# Side-chain edits in a minibinder against a DUF465 domain-containing protein

Target, a DUF465 domain-containing protein from Acidobacteriota: MNEQSQGLRDLLLQTDEEFHNLAAKHHELEDRLHELTAKHYLSEPEQLEQVTLKKRKLQLKDRMEDIIRRHQQSDASMSSVPRGPGAQPHARS

Starting binder, 65 residues: PPPGGMTLDEIIERTVRYAKYNPNPDEYYDYGSDLLDLNGYLYDKAKRAEFWRRLEARVAEERAQ

The predicted pose of the binder on its target:
Amino acid sequence: MNEQSQGLRDLLLQTDEEFHNLAAKHHELEDRLHELTAKHYLSEPEQLEQVTLKKRKLQLKDRMEDIIRRHQQSDASMSSVPRGPGAQPHARS
Amino acid sequence: PPPGGMTLDEIIERTVRYAKYNPNPDEYYDYGSDLLDLNGYLYDKAKRAEFWRRLEARVAEERAQ
């Protein structure tokens, strides 16, 4: 694990429109989920909303991770097959 | 175990893959928690506890490689 992923995420927030929009939507969903979680009791419609928001949040996270992974894989292709420890094809886990 | 959903093993492996690119525990624990919630383990305290123990072991194993 490495800070490459954290640094790439910060860069993508500034430079990739899709990633920025996904992060903004993710933040909106988290705000609404926080409101629901703070309640002592949820009505049945609110319970359904909570499930729906969790599904959407997970979809957003998966899309954002996919973008990160594609950029890291692109970097590996451009710098030939092996790159630094933990990225080379014959030693990768 | 819920029918038709992801198994505990599948949720663990997917969360481990996510953790490779999102190494902050706050992020991948939240990811794993949402997967558990959505796959029938929302109120299954025993399976959730098993998941967390196995997830930590798998993440540590991946990082030691």
């Amino acid at each position: 694990m490495n800070e490459q992923s954290q640094g790439l995420r910060d860069l993508l927030l500034q430079t990739d429109e899709e990633f920025h929009n996904l992060a903004a939507k993710h933040h909106e969903l988290e705000d609404r989920l926080h409101e629901l979680t703070a309640k002592h009791y949820l009505s049945e419609p609110e319970q359904l909303e909570q499930v729906t928001l969790k599904k959407r949040k997970l979809q957003l996270k998966d899309r954002m991770e996919d973008i990160i992974r594609r950029h890291q894989q692109s970097d590996a292709s451009m710098s030939s097959v092996p790159r630094g420890p933990g990225a080379q094809p014959h030693a990768r886990s | 175990p819920p029918p038709g959903g992801m198994t505990l093993d599948e949720i663990i492996e997917r969360t481990v893959r996510y953790a490779k690119y999102n190494p902050n525990p706050d992020e991948y624990y939240d990811y794993g928690s949402d997967l558990l919630d959505l796959n029938g383990y929302l109120y299954d305290k025993a399976k959730r506890a098993e998941f967390w123990r196995r997830l930590e072991a798998r993440v540590a194993e991946e990082r030691a490689q």

The site is mostly helical. Target Leu58 offers a hydrophobic patch amid Lys54, Lys55, Lys57 and Lys61, followed by the acidic Asp62 and Glu65 and then Ile68, Arg69 and Gln72. The target's N-terminal segment also contributes. The binder meets this surface with its first two helices and the loop between them.

All structures and binding effects here are computed and would need experiments to confirm them. Each round edits the baseline, the best design so far, and is compared with it.

## Round 1: P23N

Binder Pro23, in the loop, only grazes target Asn2, Ser5 and Arg9. Replacing it with asparagine is predicted to stabilize the complex. Asn23 packs against target Asn2, perhaps because a more flexible, polar residue adapts better to the target's N-terminus. P23N enters the baseline.

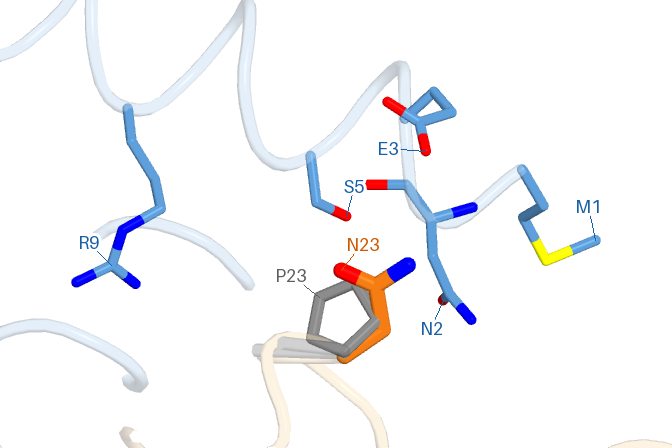
P23N near target Asn2, Ser5 and Arg9, with the old side chain gray, the new one orange and target residues blue. Here and below, any dashes link polar atoms that lie close in one sampled model; the text goes by what most predictions agree on, which may be fewer bonds.

## Round 2: R14K and L35W

Binder Arg14, in helix 1, forms a salt bridge with target Asp62, and Leu35, in helix 2, rests on target Leu58. The double variant is expected to be a weaker binder. Lys14 hardly reaches Asp62, and although Trp35 still meets Leu58, binder Asp34 loses its packing on target Lys54. The shorter cation or the bulky indole could be responsible.

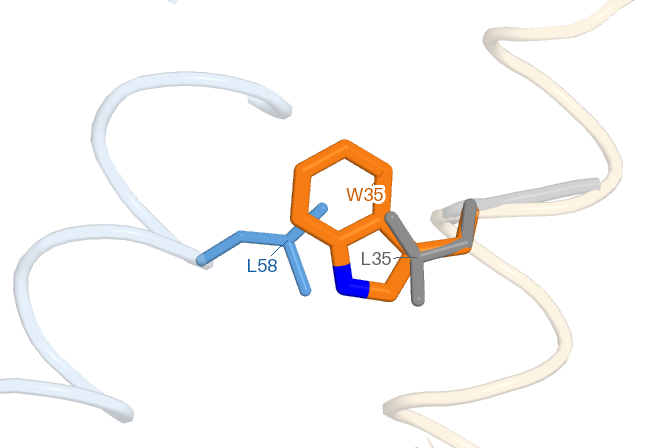
L35W beside target Leu58.

## Round 3: Y21D and E27Q

Binder Tyr21, in the loop, packs on target Arg69, while Glu27, in helix 2, brushes target Lys61. Together the edits are predicted to destabilize the complex. Asp21 makes a salt bridge to Arg69 and a backbone hydrogen bond to target Arg9, but lies near the like charge of target Glu65. Gln27 makes only marginal contacts. The new ion pair may not repay the repulsion and lost aromatic packing.

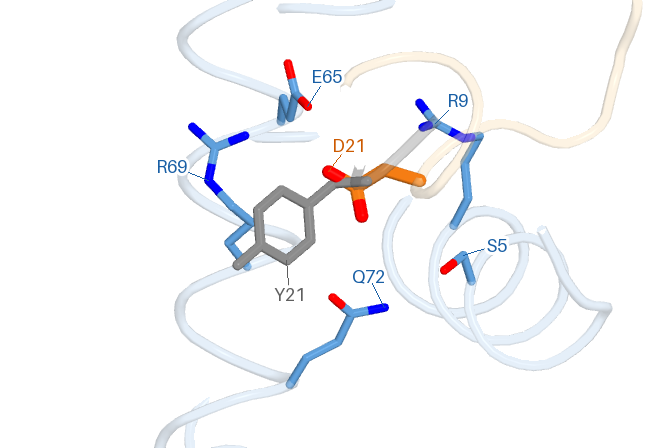
Y21D among target Arg9, Glu65, Arg69 and Gln72.

## Round 4: R17F and E27D

Binder Arg17, in helix 1, has no persistent target contact, and Glu27 has only its glancing one with target Lys61. A stronger binder is expected from this pair. Phe17 packs on target Arg69, and Asp27 forms a salt bridge with Lys61. An aromatic ring suits arginine's flat guanidinium group, and the shorter acid may be better placed, but their contributions cannot be separated. Both edits are carried forward.

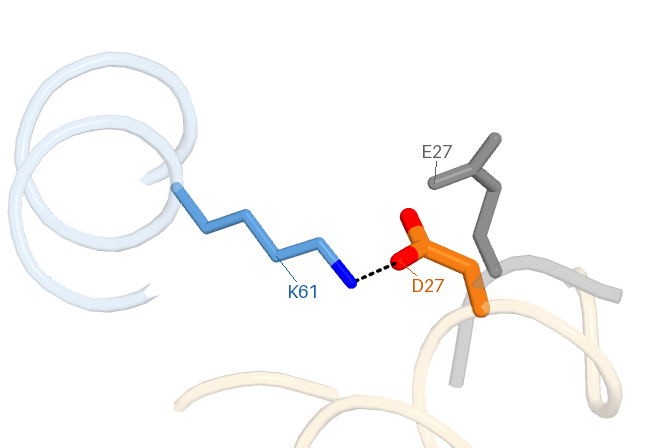
E27D beside target Lys61.

## Round 5: N23V, D27Y and Y31F

Binder Asn23 contacts target Asn2, and Asp27 pairs with target Lys61. Tyr31, in helix 2, lies across target Leu58, Lys61 and Asp62 and hydrogen-bonds to Asp62. The three edits are predicted to destabilize the complex severely. No reliable binding arrangement emerges, so new contacts cannot be assigned. Removing both a carboxylate and a hydrogen-bonding hydroxyl is a plausible cause.

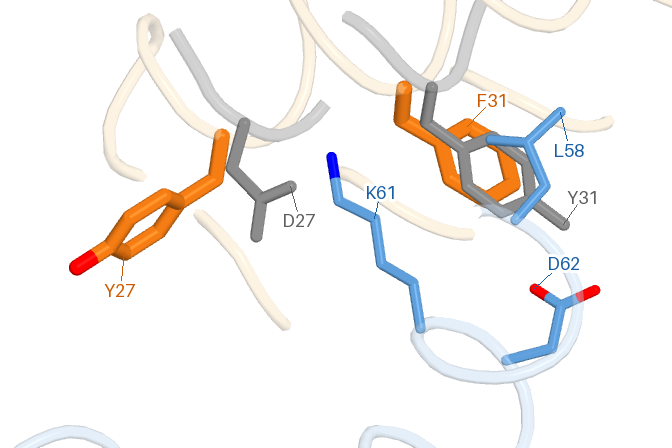
Y31F and D27Y with target Leu58, Lys61 and Asp62.

## Round 6: D34I

Binder Asp34, in helix 2, packs on target Lys54 and Leu58 and forms a salt bridge with target Lys57. With isoleucine here, the design is expected to be a much weaker binder, and its placement on the target becomes uncertain. One possible reason is that the binder now brings too little negative charge to the lysine cluster.

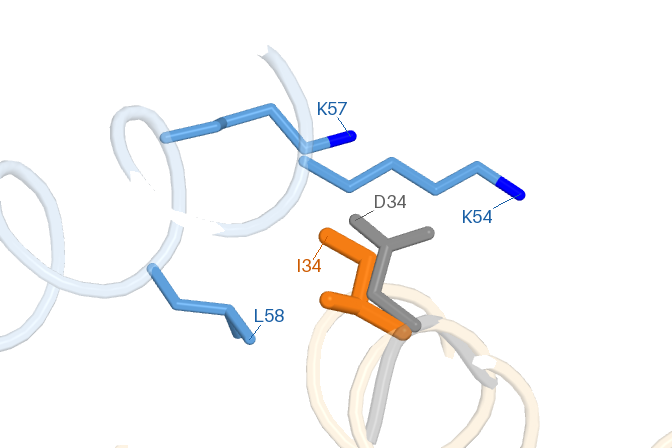
D34I laid onto the baseline pose, near target Lys54, Lys57 and Leu58.

## Round 7: R14K, F17R and N23P

Binder Arg14 pairs with target Asp62, Phe17 covers target Arg69, and Asn23 meets target Asn2. This combination, which restores two starting residues, is predicted to destabilize the complex. Lys14 keeps the salt bridge and Pro23 still packs on Asn2, but Arg17 puts a positive charge beside Arg69. That repulsion may contribute, despite added contacts from binder Tyr21 to target Glu65 and Ile68 and from binder Asn22 to target Arg9.

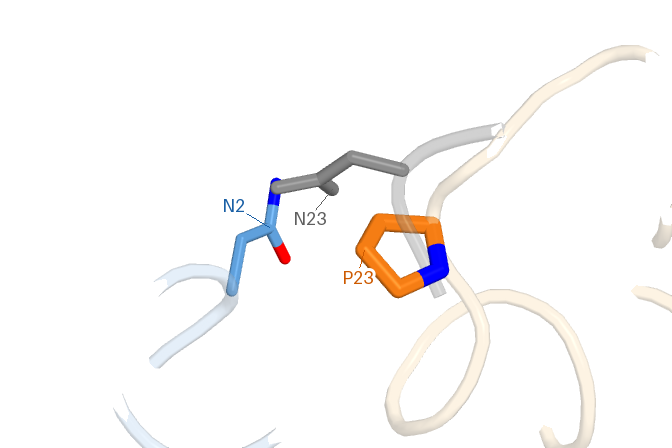
N23P near target Asn2, with the old binder laid onto the new pose.

## Round 8: R14G and Y21D

Binder Arg14 supplies the salt bridge to target Asp62. Tyr21 packs on target Arg69 and Gln72 and makes backbone hydrogen bonds to target Ser5 and Arg9. The variant is expected to be a far weaker binder, with no dependable docking position. The edits remove two large interface side chains at once, and glycine may also loosen helix 1.

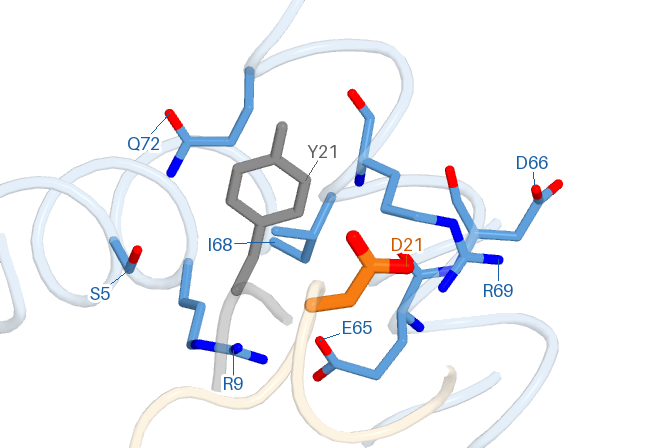
Y21D laid onto the baseline pose, among target Ser5, Arg9, Glu65, Arg69 and Gln72.

## Round 9: Y21F

This edit removes only the hydroxyl from binder Tyr21, which contacts target Ser5, Arg9, Arg69 and Gln72. It is predicted to destabilize the complex. Phe21 retains the packing on Arg69 and Gln72, but the backbone hydrogen bonds to Ser5 and Arg9 disappear. The ring alone appears insufficient, and the hydroxyl may help seat this residue against the target's N-terminal segment.

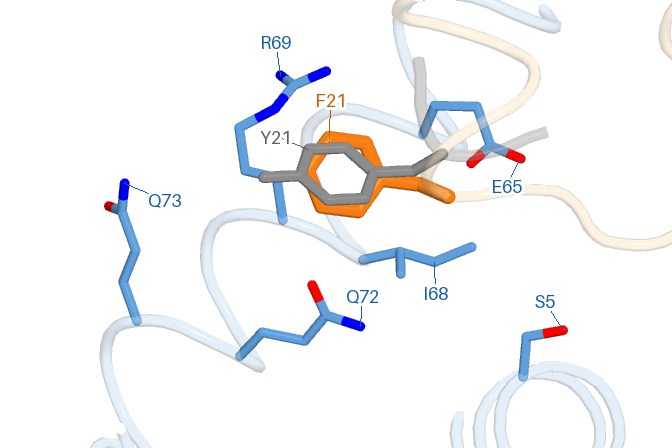
Y21F near target Ser5, Arg69 and Gln72.

## Round 10: P3Q and L35M

Binder Pro3, in the N-terminal loop, packs on target Lys55, and Leu35 on target Leu58. A much weaker binder is expected after these edits. Gln3 has no lasting target contact, Met35 still meets Leu58, and binder Asn23 loses target Asn2. Both replacements are more flexible, which may loosen the fit, though the contacts do not fully explain so large an effect.

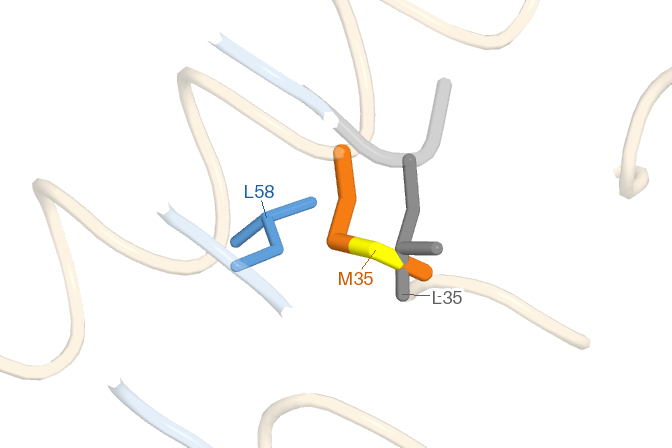
L35M beside target Leu58.

## Round 11: K45P

Binder Lys45, in helix 3, makes no regular contact with the target. Proline here is predicted to destabilize the complex. Pro45 also stays clear of the target, so contacts offer no explanation. The loss may be indirect, through proline's constraint on the binder's backbone.

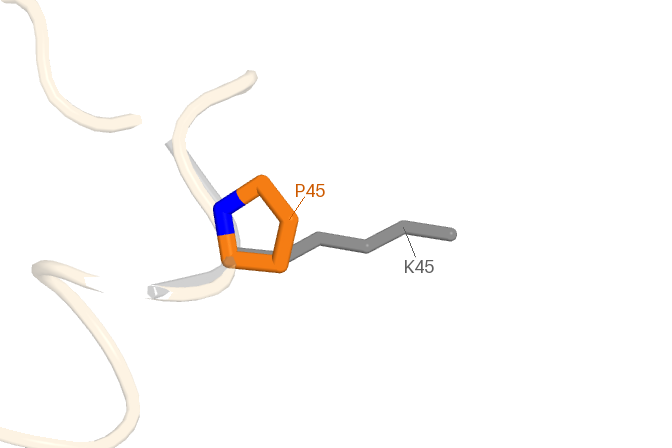
K45P, with the old binder laid onto the new pose and no target residue close enough to draw.

## Round 12: Y18F, N23T and L38A

Binder Tyr18, in helix 1, packs on target Lys61 and Glu65, and Asn23 on target Asn2. Leu38, in helix 2, covers target Val51, Lys54 and Lys55. The triple variant is expected to be a far weaker binder. Phe18 keeps both partners, but Thr23 scarcely meets Asn2 and Ala38 reaches only Lys55. The binder shifts, gaining contacts with Lys54 through Asp34 and Asp37 but losing the salt bridge from Asp27 to Lys61. Reduced hydrophobic coverage may contribute.

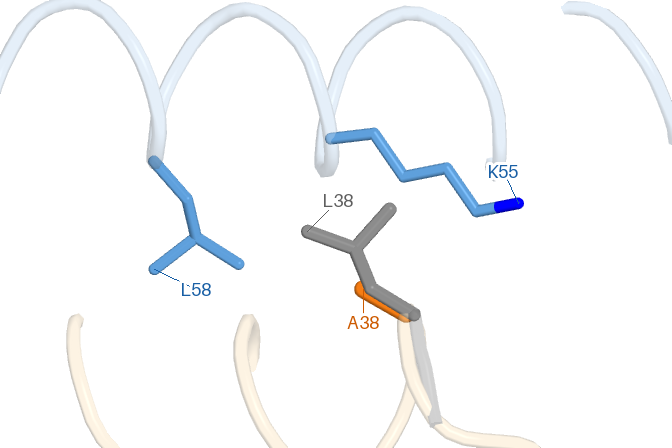
L38A near target Lys55 and Leu58, with the old binder laid onto the new pose.

## Round 13: N23P

Binder Asn23, which packs on target Asn2, returns to proline with no accompanying edit. The change is predicted to destabilize the complex greatly. The binder moves, Pro23 meets target Ser5 instead, and binder Tyr21 gains packing on target Glu65. As in round 1, asparagine is favored, possibly because proline restricts the loop's shape. The contacts leave unclear why the penalty exceeds that in round 7.

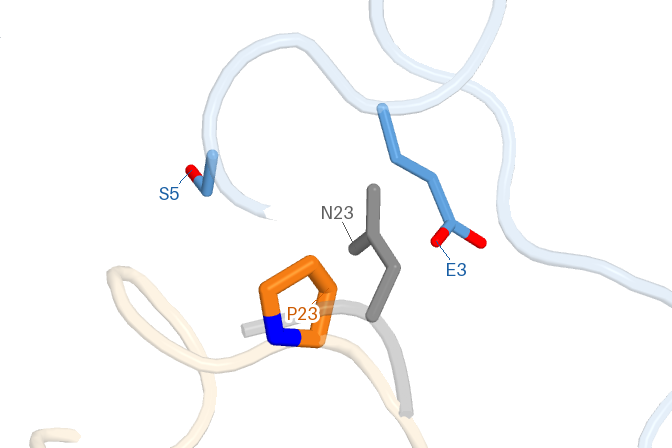
N23P near target Glu3 and Ser5, with the old binder laid onto the new pose.

## Round 14: Y18W

Binder Tyr18 lies against target Lys61 and Glu65. Tryptophan in its place is expected to give a much weaker binder. Trp18 additionally reaches target Met64 and Ile68, but the binder shifts. Despite other new packing, binder Tyr21 leaves target Arg69, Asp30 loses its salt bridge to target Lys61, and Tyr31 loses its hydrogen bond to target Asp62. The larger ring probably pushes the interface out of register.

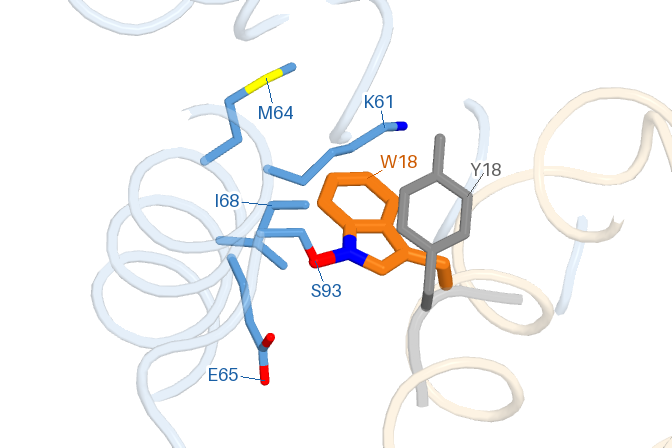
Y18W near target Lys61, Met64, Glu65 and Ile68, with the old binder laid onto the new pose.

## Round 15: Y18W, D27E and D37Q

Binder Tyr18 packs on target Lys61 and Glu65, while Asp27 and Asp37, both in helix 2, form salt bridges with target Lys61 and Lys54, respectively. These edits are predicted to destabilize the complex sharply. Trp18 again extends to target Met64 and Ile68 as the binder moves. Neither Glu27 nor binder Asp30 pairs with Lys61, and Gln37 holds Lys54 through packing and a hydrogen bond. Round 14 suggests that tryptophan alone could account for the loss.

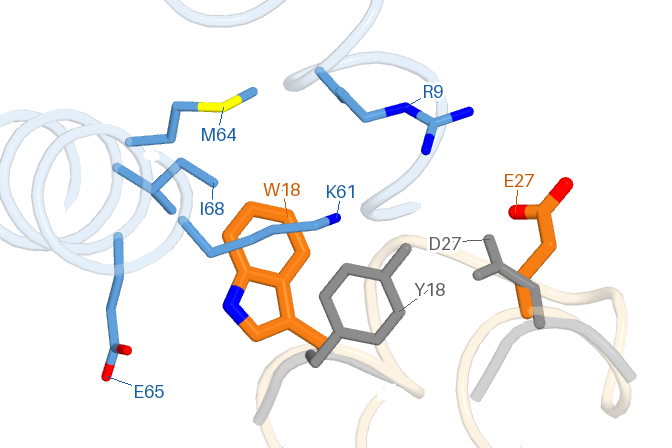
Y18W and D27E near target Arg9, Lys61, Met64, Glu65 and Ile68, with the old binder laid onto the new pose.

## Round 16: D34I, L42E and A46E

Binder Asp34 contacts target Lys54 and Leu58 and pairs with target Lys57. Leu42, in a loop, and Ala46, in helix 3, have no consistent target partners. This variant is expected to be a stronger binder. Ile34 packs on Lys54, Lys57 and Leu58, Glu42 forms a salt bridge with Lys54, and Glu46 stays off the target. Binder Asp37 gains packing on Lys54, while Leu38 loses target Val51.

Because D34I alone is strongly unfavorable, one or both glutamates evidently compensate. They may restore negative charge while isoleucine covers Leu58 and the lysines' hydrocarbon stems. All three edits are kept.

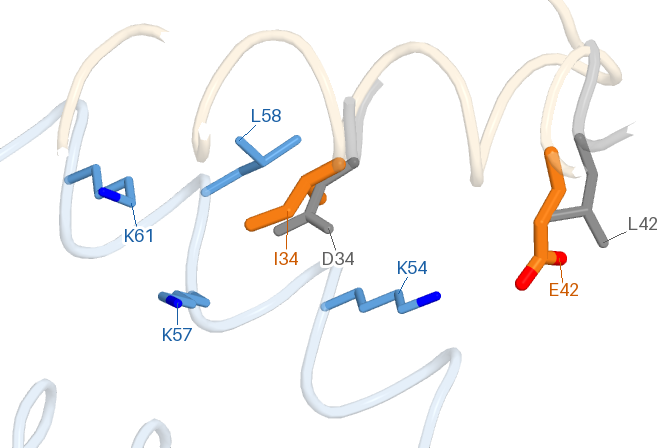
D34I and L42E with target Lys54, Lys57, Leu58 and Lys61.

## The best design

The round 16 design is the best overall, carrying R17F, P23N, E27D, D34I, L42E and A46E. It is expected to be a much stronger binder than the starting design, and its interface is predicted with confidence.

Final binder: PPPGGMTLDEIIERTVFYAKYNNNPDDYYDYGSILLDLNGYEYDKEKRAEFWRRLEARVAEERAQ

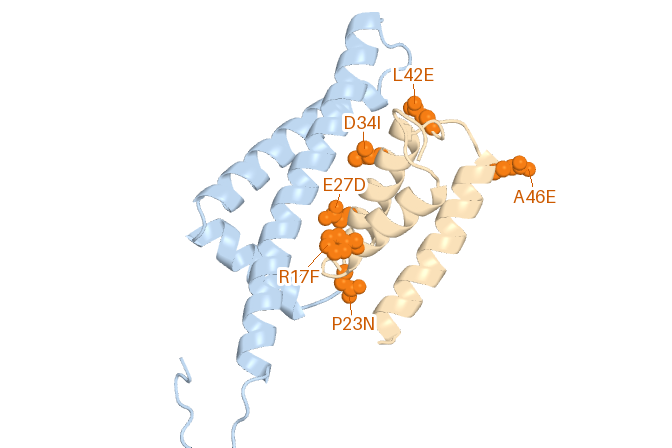
The final complex, with the target pale blue, the binder pale orange and side chains that differ from the start as orange spheres.

## What the target wants from a binder

The predictions favor a hydrophobic core bordered by acids. Binder Tyr31, Ile34 and Leu35 cover target Leu58, with Leu38 against target Lys54 and Lys55. Binder Asp27, Asp30, Asp37 and Glu42 pair with target Lys54, Lys57 and Lys61, while Arg14 and the Tyr31 hydroxyl engage target Asp62. Further along, the favored design has Tyr18 against target Lys61 and Glu65, Phe17 and Tyr21 against target Arg69, and Asn23 at the target's N-terminus.

Single edits argue against tryptophan at binder position 18, phenylalanine at 21, proline at 23 or 45, and isoleucine at 34 without added acidic residues. Combined edits suggest, less certainly, retaining Arg14 and both interface leucines and avoiding arginine at 17 or aspartate at 21. Extra packing is not favored when it displaces the surrounding salt bridges and hydrogen bonds.